User: The target is a putative quinol monooxygenase from Pontibacter: MLYIIGIIKIQSEAIETLLALFEPLVSATRLEPGCHRYEVHRTTSDPAVFIMMEEFQSEEDFQAHSQSEHFQKFASSIQPLLAEPLQIYITQQIF

The starting binder is a nanobody: DVQLVESGGGLVQPGGSLRLSCAASESIPDPNPMAWYRQGPGEQRELVAVILNIGFKIYADSVKGRFTISRDNAKNMVYLLMSNLRPEDTAVYYCNRWLYGPWGQGTQVTVSS

Backbone model:
């Protein structure tokens, strides 16, 4: 199981655009056979900061996700809207 | 503000090898993924490889097993080692933070006999 934490900070004027872009991304990603968890959380302190909580069966499944049409569409759409570079942590469960 | 400069391109024969370099003006934070992209003649820019950290890498299917992305944080460098090059690998290659712009000049790779 591959556990991923992603941190997205969007330009404040693009928050509504990002929310609209998440819907098709999340819907399509949850249909991927290797996807076990795919959630978007927004921080309570900063409405422009979003945390992705993802679980994939394997590294190969995450690679397939990253190459999918729904991910590529999301990626190209958010690239001009990011306020900061992405932060991505590969984690393992220890408790 | 990190500036990224690509180098190491050139003319090679099919089956040859090249190592591309990406020099950063300052240290790149470890959780910031780095990527190589390429754009062939008349084509859209496409993702080639991503390195999320030193132990995790993503490759496009077309280059898997032939290209290796690596990262030396002490030297502020990202590399793309290209092996068994094919004419289809001919492109301008760009280095960037994954999903983050703007784009540099790139470095031209031409695979031709």
């Amino acid at each position: 199981m591959l556990y991923i934490i992603g941190i997205i900070k969007i330009q404040s004027e693009a928050i509504e655009t990002l929310l609209a872009l998440f819907e098709p991304l999340v819907s399509a990603t949850r249909l991927e056979p290797g996807c076990h968890r795919y959630e978007v959380h927004r921080t309570t302190s900063d409405p422009a900061v979003f945390i992705m909580m993802e679980e994939f069966q394997s590294e190969e499944d995450f690679q397939a996700h990253s190459q999918s049409e729904h991910f590529q569409k999301f990626a190209s759409s958010i690239q001009p809207l990011l306020a900061e570079p992405l932060q991505i942590y590969i984690t393992q469960q220890i408790f | 503000d990190v500036q990224l400069v690509e180098s190491g391109g050139g003319l090679v024969q099919p089956g040859g090898s090249l190592r591309l370099s990406c020099a950063a003006s300052e240290s790149i934070p470890d959780p910031n993924p780095m990527a190589w992209y390429r754009q062939g003649p008349g084509e859209q820019r496409e993702l080639v490889a991503v390195i999320l950290n030193i132990g995790f890498k993503i490759y496009a299917d077309s280059v898997k097993g032939r290209f290796t992305i690596s990262r030396d944080n002490a030297k502020n460098m990202v590399y793309l080692l290209m092996s068994n090059l094919r004419p289809e690998d001919t492109a301008v290659y760009y280095c960037n933070r994954w999903l983050y712009g703007p784009w540099g000049q790139g470095t031209q790779v031409t695979v031709s006999s």

How does it sit on the target?

Advisor: All structures and binding effects here are computed, not measured, and could be mistaken. Numbering is sequential along each chain, not an antibody scheme.

In the binder's CDR1, P31 makes a backbone hydrogen bond with target strand residue I88, N32 bonds to the backbone of target L86, and P33 rests on both. In CDR2, L52 meets target I88 and I90, while F56, K57 and I58 lie along a target helix. In CDR3, W98 and L99 reach target F71 and A75 respectively, and R97 and Y100 lean on the target's P85 loop.

User: With that design as the incumbent, would F56Q/L99N be expected to raise or lower binding?

Advisor: Lower it, most likely by a lot. Binder F56 lies against target L2, E59 and F62, and binder L99 against target A75 and L86. With polar amides at both, the candidate cannot be placed reliably. Lost hydrophobic contact is plausible, but neither swap can be singled out.

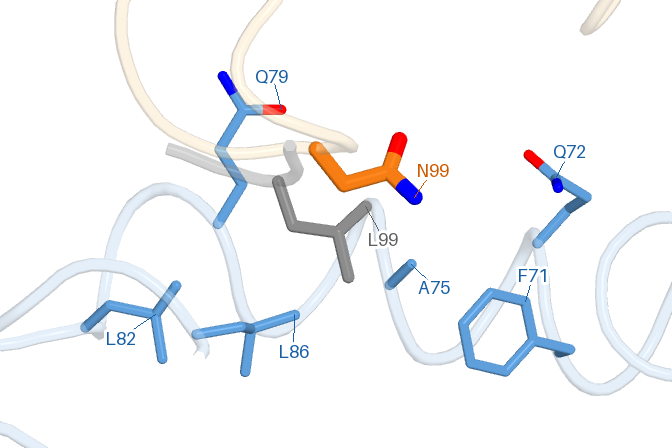
L99N near target F71, A75 and L86, with the old side chain gray, the new one orange and target residues blue. Throughout, dashed lines are the polar contacts of just the one model drawn; the text counts only contacts that most of the models share.

User: Where does P33Y/L99P land relative to the incumbent?

Advisor: Far below it in predicted binding. Both original residues touch target L86, and no dependable arrangement emerges without them. Tyrosine may crowd the strand, or proline may distort CDR3.

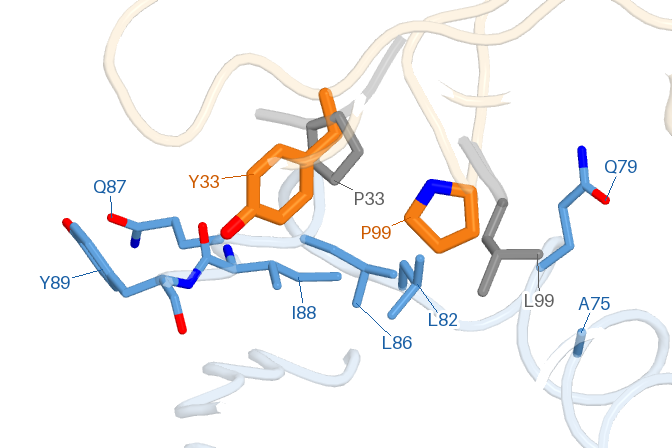
L99P and P33Y laid onto the earlier design's pose, near target A75, L86 and I88.

User: Would L99I leave the nanobody binding any differently?

Advisor: Yes, more strongly in the prediction, so it becomes the incumbent. Isoleucine keeps target A75 and L86 and adds F71, I78 and Q79, while binder W98 gains target S66. Branching nearer the backbone apparently suits this largely hydrophobic pocket.

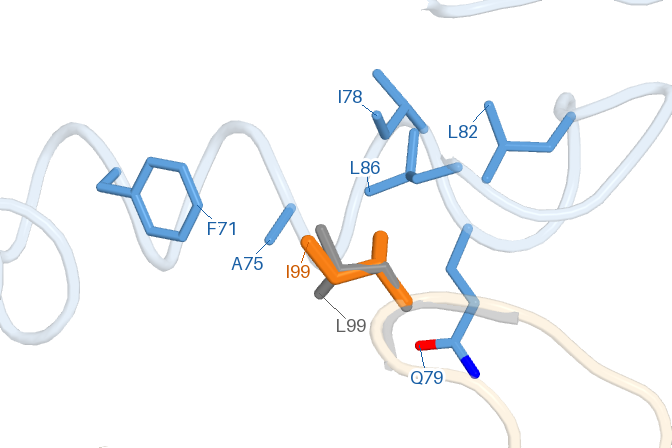
L99I among target F71, A75, I78, Q79 and L86.

User: Can you tell me how binding shifts, if at all, with Y100R?

Advisor: It is predicted to shift sharply downward. Binder Y100 covers target L82, E84 and P85, and its backbone bonds to target Q79. Arginine loses that bond and only grazes the site, suggesting that a flexible, charged chain replaces the ring poorly.

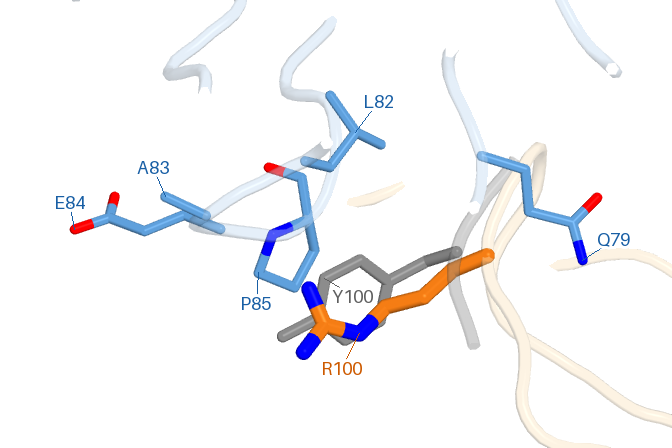
Y100R beside target Q79, L82, E84 and P85.

User: If P33F were made, would binding suffer?

Advisor: Yes, predicted binding suffers badly. Binder P33 sits against target I88, whereas the phenylalanine candidate has no convincing placement. As with the earlier tyrosine, a large ring may not fit, or the loop may need proline's rigidity.

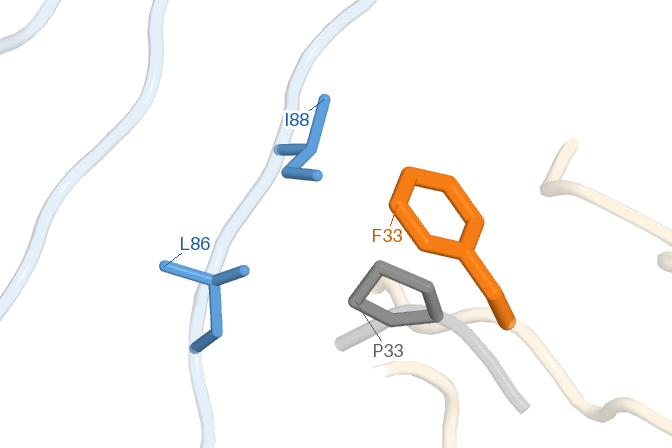
P33F beside target L86 and I88.

User: Would L52I/Y100V be expected to raise or lower binding?

Advisor: Lower it, most likely steeply. Binder I52 keeps target I88 and I90 and adds F62, but V100 retains only target P85 from the tyrosine's contacts. Binder P31 also loses target Q87. The missing ring is a reasonable suspect, though the pair does not isolate it.

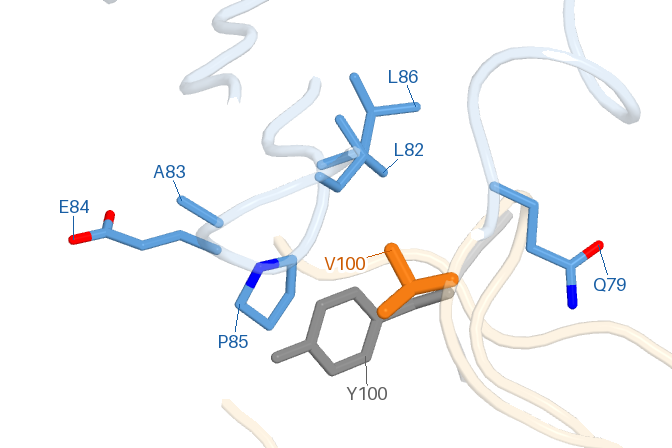
Y100V beside target Q79, L82, E84 and P85.

User: Where does K57G land against the incumbent?

Advisor: On par in predicted binding, so the incumbent stays. Binder K57 has no consistent contact in this comparison, and glycine merely brushes target Q63. Neighboring contacts rearrange a little, but the lysine side chain seems dispensable.

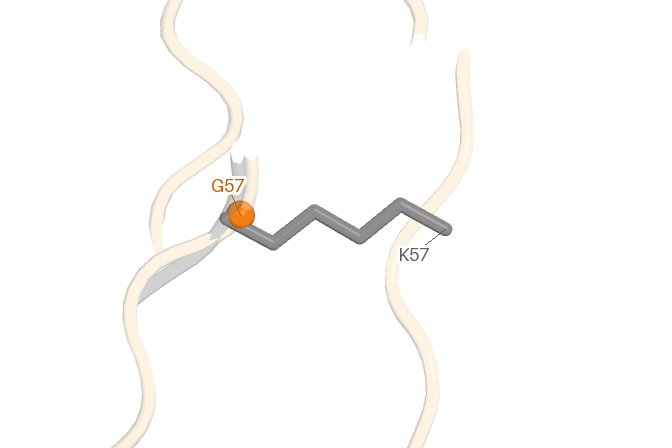
K57G, with no target residue close enough to draw.

User: Would L52P make it bind any differently?

Advisor: Yes, more weakly, as modelled. Binder L52 touches target I88 and I90, while proline reaches only I90. Its shorter reach or its constraint on the backbone could be responsible.

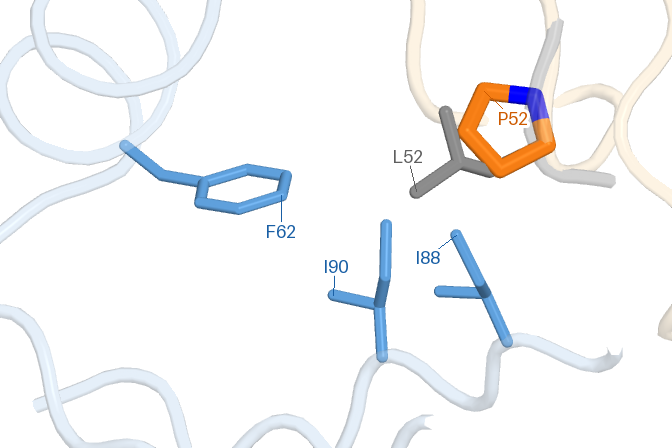
L52P near target F62, I88 and I90.

User: How does binding shift, if at all, with F56K?

Advisor: It shifts far downward in the prediction. The binder's ring lies across target L2, E59 and F62, and with lysine no trustworthy complex appears. Although lysine could in principle pair with target E59, this patch seems to need the ring's broad nonpolar face.

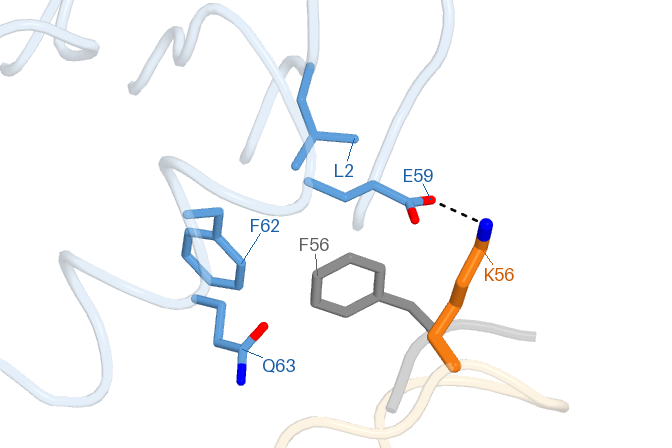
F56K among target L2, E59, F62 and Q63.

User: If G55D were made, would binding suffer?

Advisor: No, predicted binding actually improves, and the incumbent now carries G55D/L99I. Glycine has no regular partner, and aspartate only skims target E59, a like charge, so direct contact does not explain the gain. Binder F56 picks up target Q63, and binder L52 trades target I90 for F62, so CDR2 may settle differently.

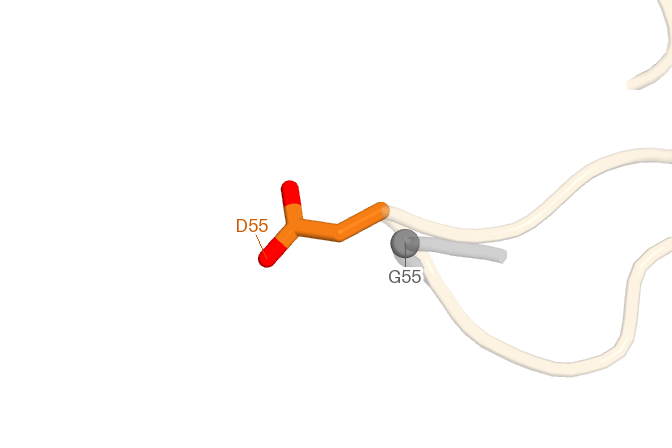
G55D, with no target residue near enough to show.

User: Would N32Q/L52V be expected to raise or lower binding?

Advisor: Neither; it likely stays about the same, and the pair is not kept. Binder Q32 rests on target P85 instead of bonding to the L86 backbone. Binder V52 keeps target I88 and exchanges F62 for I90, while binder F56 loses target Q63. The swaps may both be mild, or may offset each other.

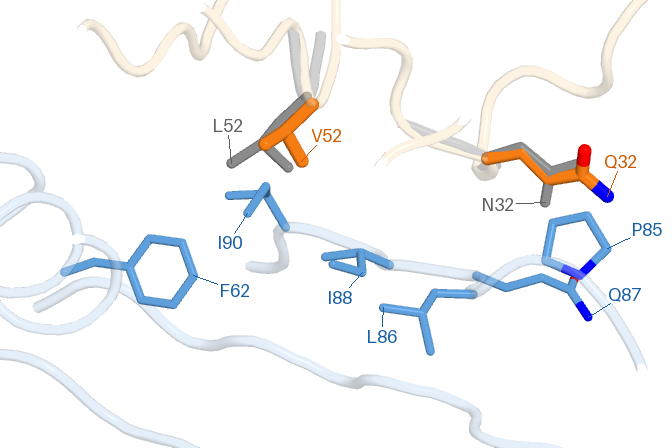
L52V and N32Q near target F62, P85, L86, I88 and I90.

User: Where does D55L/F56Y land relative to the incumbent?

Advisor: Below it in computed binding. Binder L55 loses aspartate's faint touch on target E59, and binder Y56 keeps target L2, E59 and I90 but gives up F62 and Q63. Binder Y100 also loses its bond to target Q79. Removing the aspartate, adding the hydroxyl or both could be the cause.

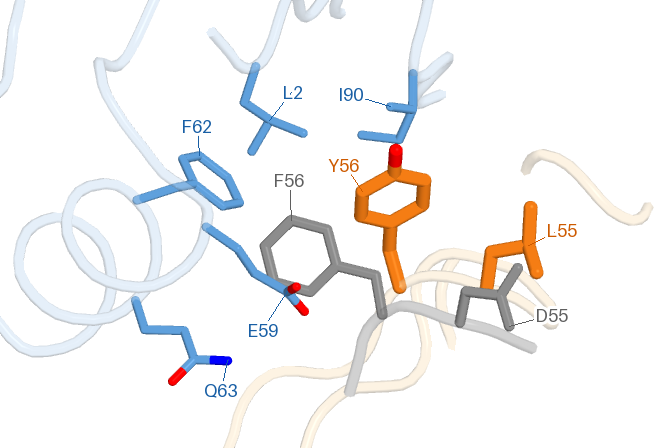
F56Y and D55L near target L2, E59, F62 and I90.

User: Would I99L leave it binding any differently?

Advisor: Yes, it is expected to bind more weakly. Going back to leucine surrenders target F71, I78 and Q79, and binder W98 loses target S66. The two side chains are isomers, which points to shape as the difference.

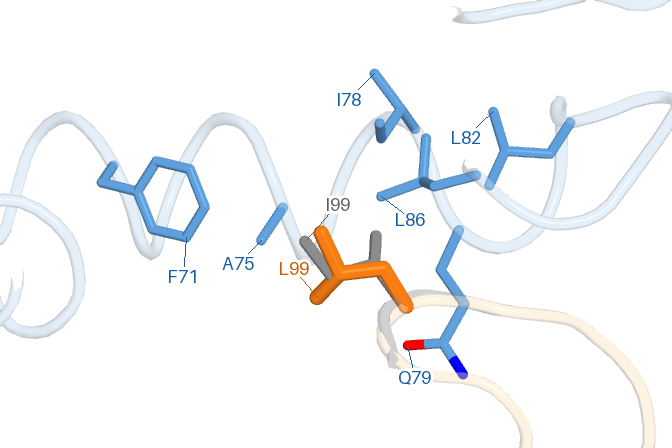
I99L among target F71, A75, I78, Q79 and L86.

User: Can you tell me whether binding shifts with I99A?

Advisor: It shifts a long way downward, as modelled. Of isoleucine's partners, alanine reaches only target A75. A lone methyl group probably leaves most of the pocket empty.

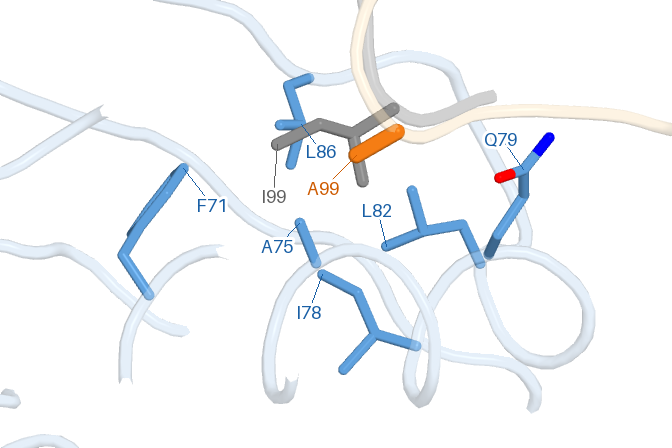
I99A among target F71, A75, I78, Q79 and L86.

User: If P31N were made, would binding suffer?

Advisor: No, it is predicted to hold steady, and the incumbent stays. Binder N31 preserves proline's contacts with target Q87, I88 and Y89 and adds hydrogen bonds to Q87 and Y89. Those may merely replace bonds to water, bringing little net gain.

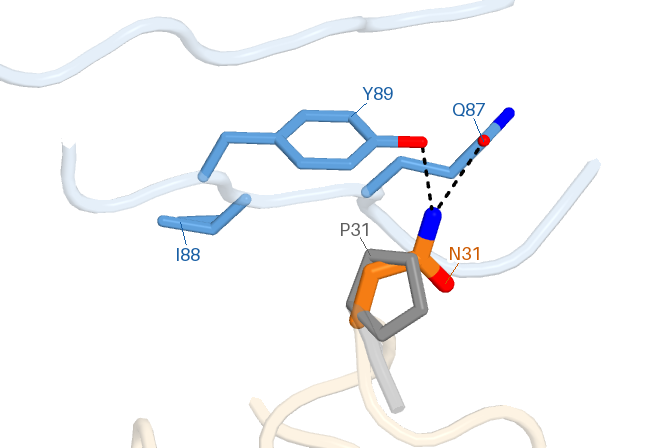
P31N beside target Q87, I88 and Y89.

User: Would P31S/R97F be expected to raise or lower binding?

Advisor: Raise it, most likely, making this candidate the incumbent. Binder S31 keeps the backbone bond to target I88 and the contact with Y89, but lets go of Q87. Binder F97 meets target P85, as arginine does, and binder K57 loses a backbone bond to target Q63. Aromatic rings often stack well on proline, but the contacts do not settle the cause, and neither swap earns the credit alone.

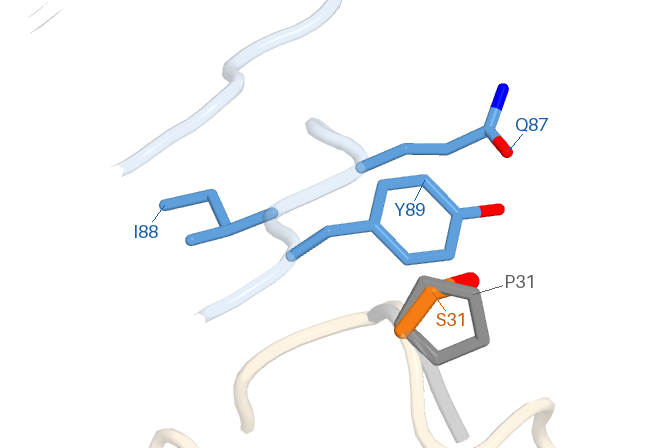
P31S beside target Q87, I88 and Y89.

User: Which design comes out best overall?

Advisor: P31S/G55D/R97F/L99I, which has a confidently modelled interface and is predicted to bind far better than the start: DVQLVESGGGLVQPGGSLRLSCAASESIPDSNPMAWYRQGPGEQRELVAVILNIDFKIYADSVKGRFTISRDNAKNMVYLLMSNLRPEDTAVYYCNFWIYGPWGQGTQVTVSS

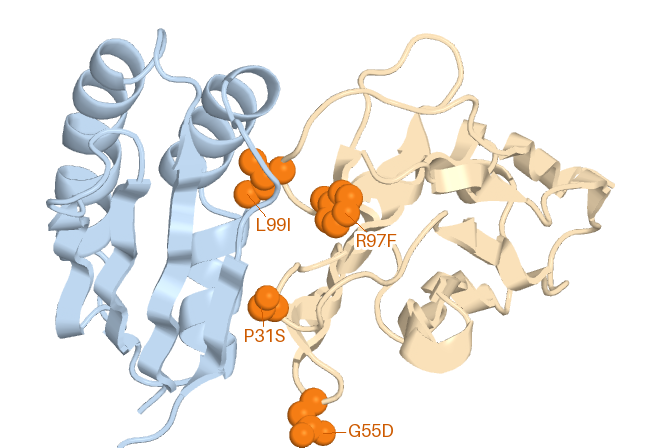
The whole final complex, with the target pale blue, the binder pale orange and side chains that differ from the start as orange spheres.

User: What does this target want from a binder?

Advisor: The predictions favor closely fitted nonpolar contacts at three binder positions: phenylalanine at 56 against target L2, E59 and F62; isoleucine at 99 in the pocket of target F71, A75, I78 and L86; and tyrosine at 100 across target L82, E84 and P85. Binder W98 also spans target F62, S66, F71 and I88, though no swap tests it.

Along the target strand, they favor keeping binder P33 and an aliphatic residue such as leucine at 52. Binder position 31 is more forgiving, with its backbone bond to target I88 surviving each side chain tried. Aspartate is favored at binder 55, perhaps indirectly, and S31 with F97 as a pair.

In the binder, they argue against large rings at 33, proline at 52, lysine at 56, alanine at 99 and arginine at 100. Paired swaps also cast doubt on glutamine or tyrosine at 56, asparagine or proline at 99, and valine at 100.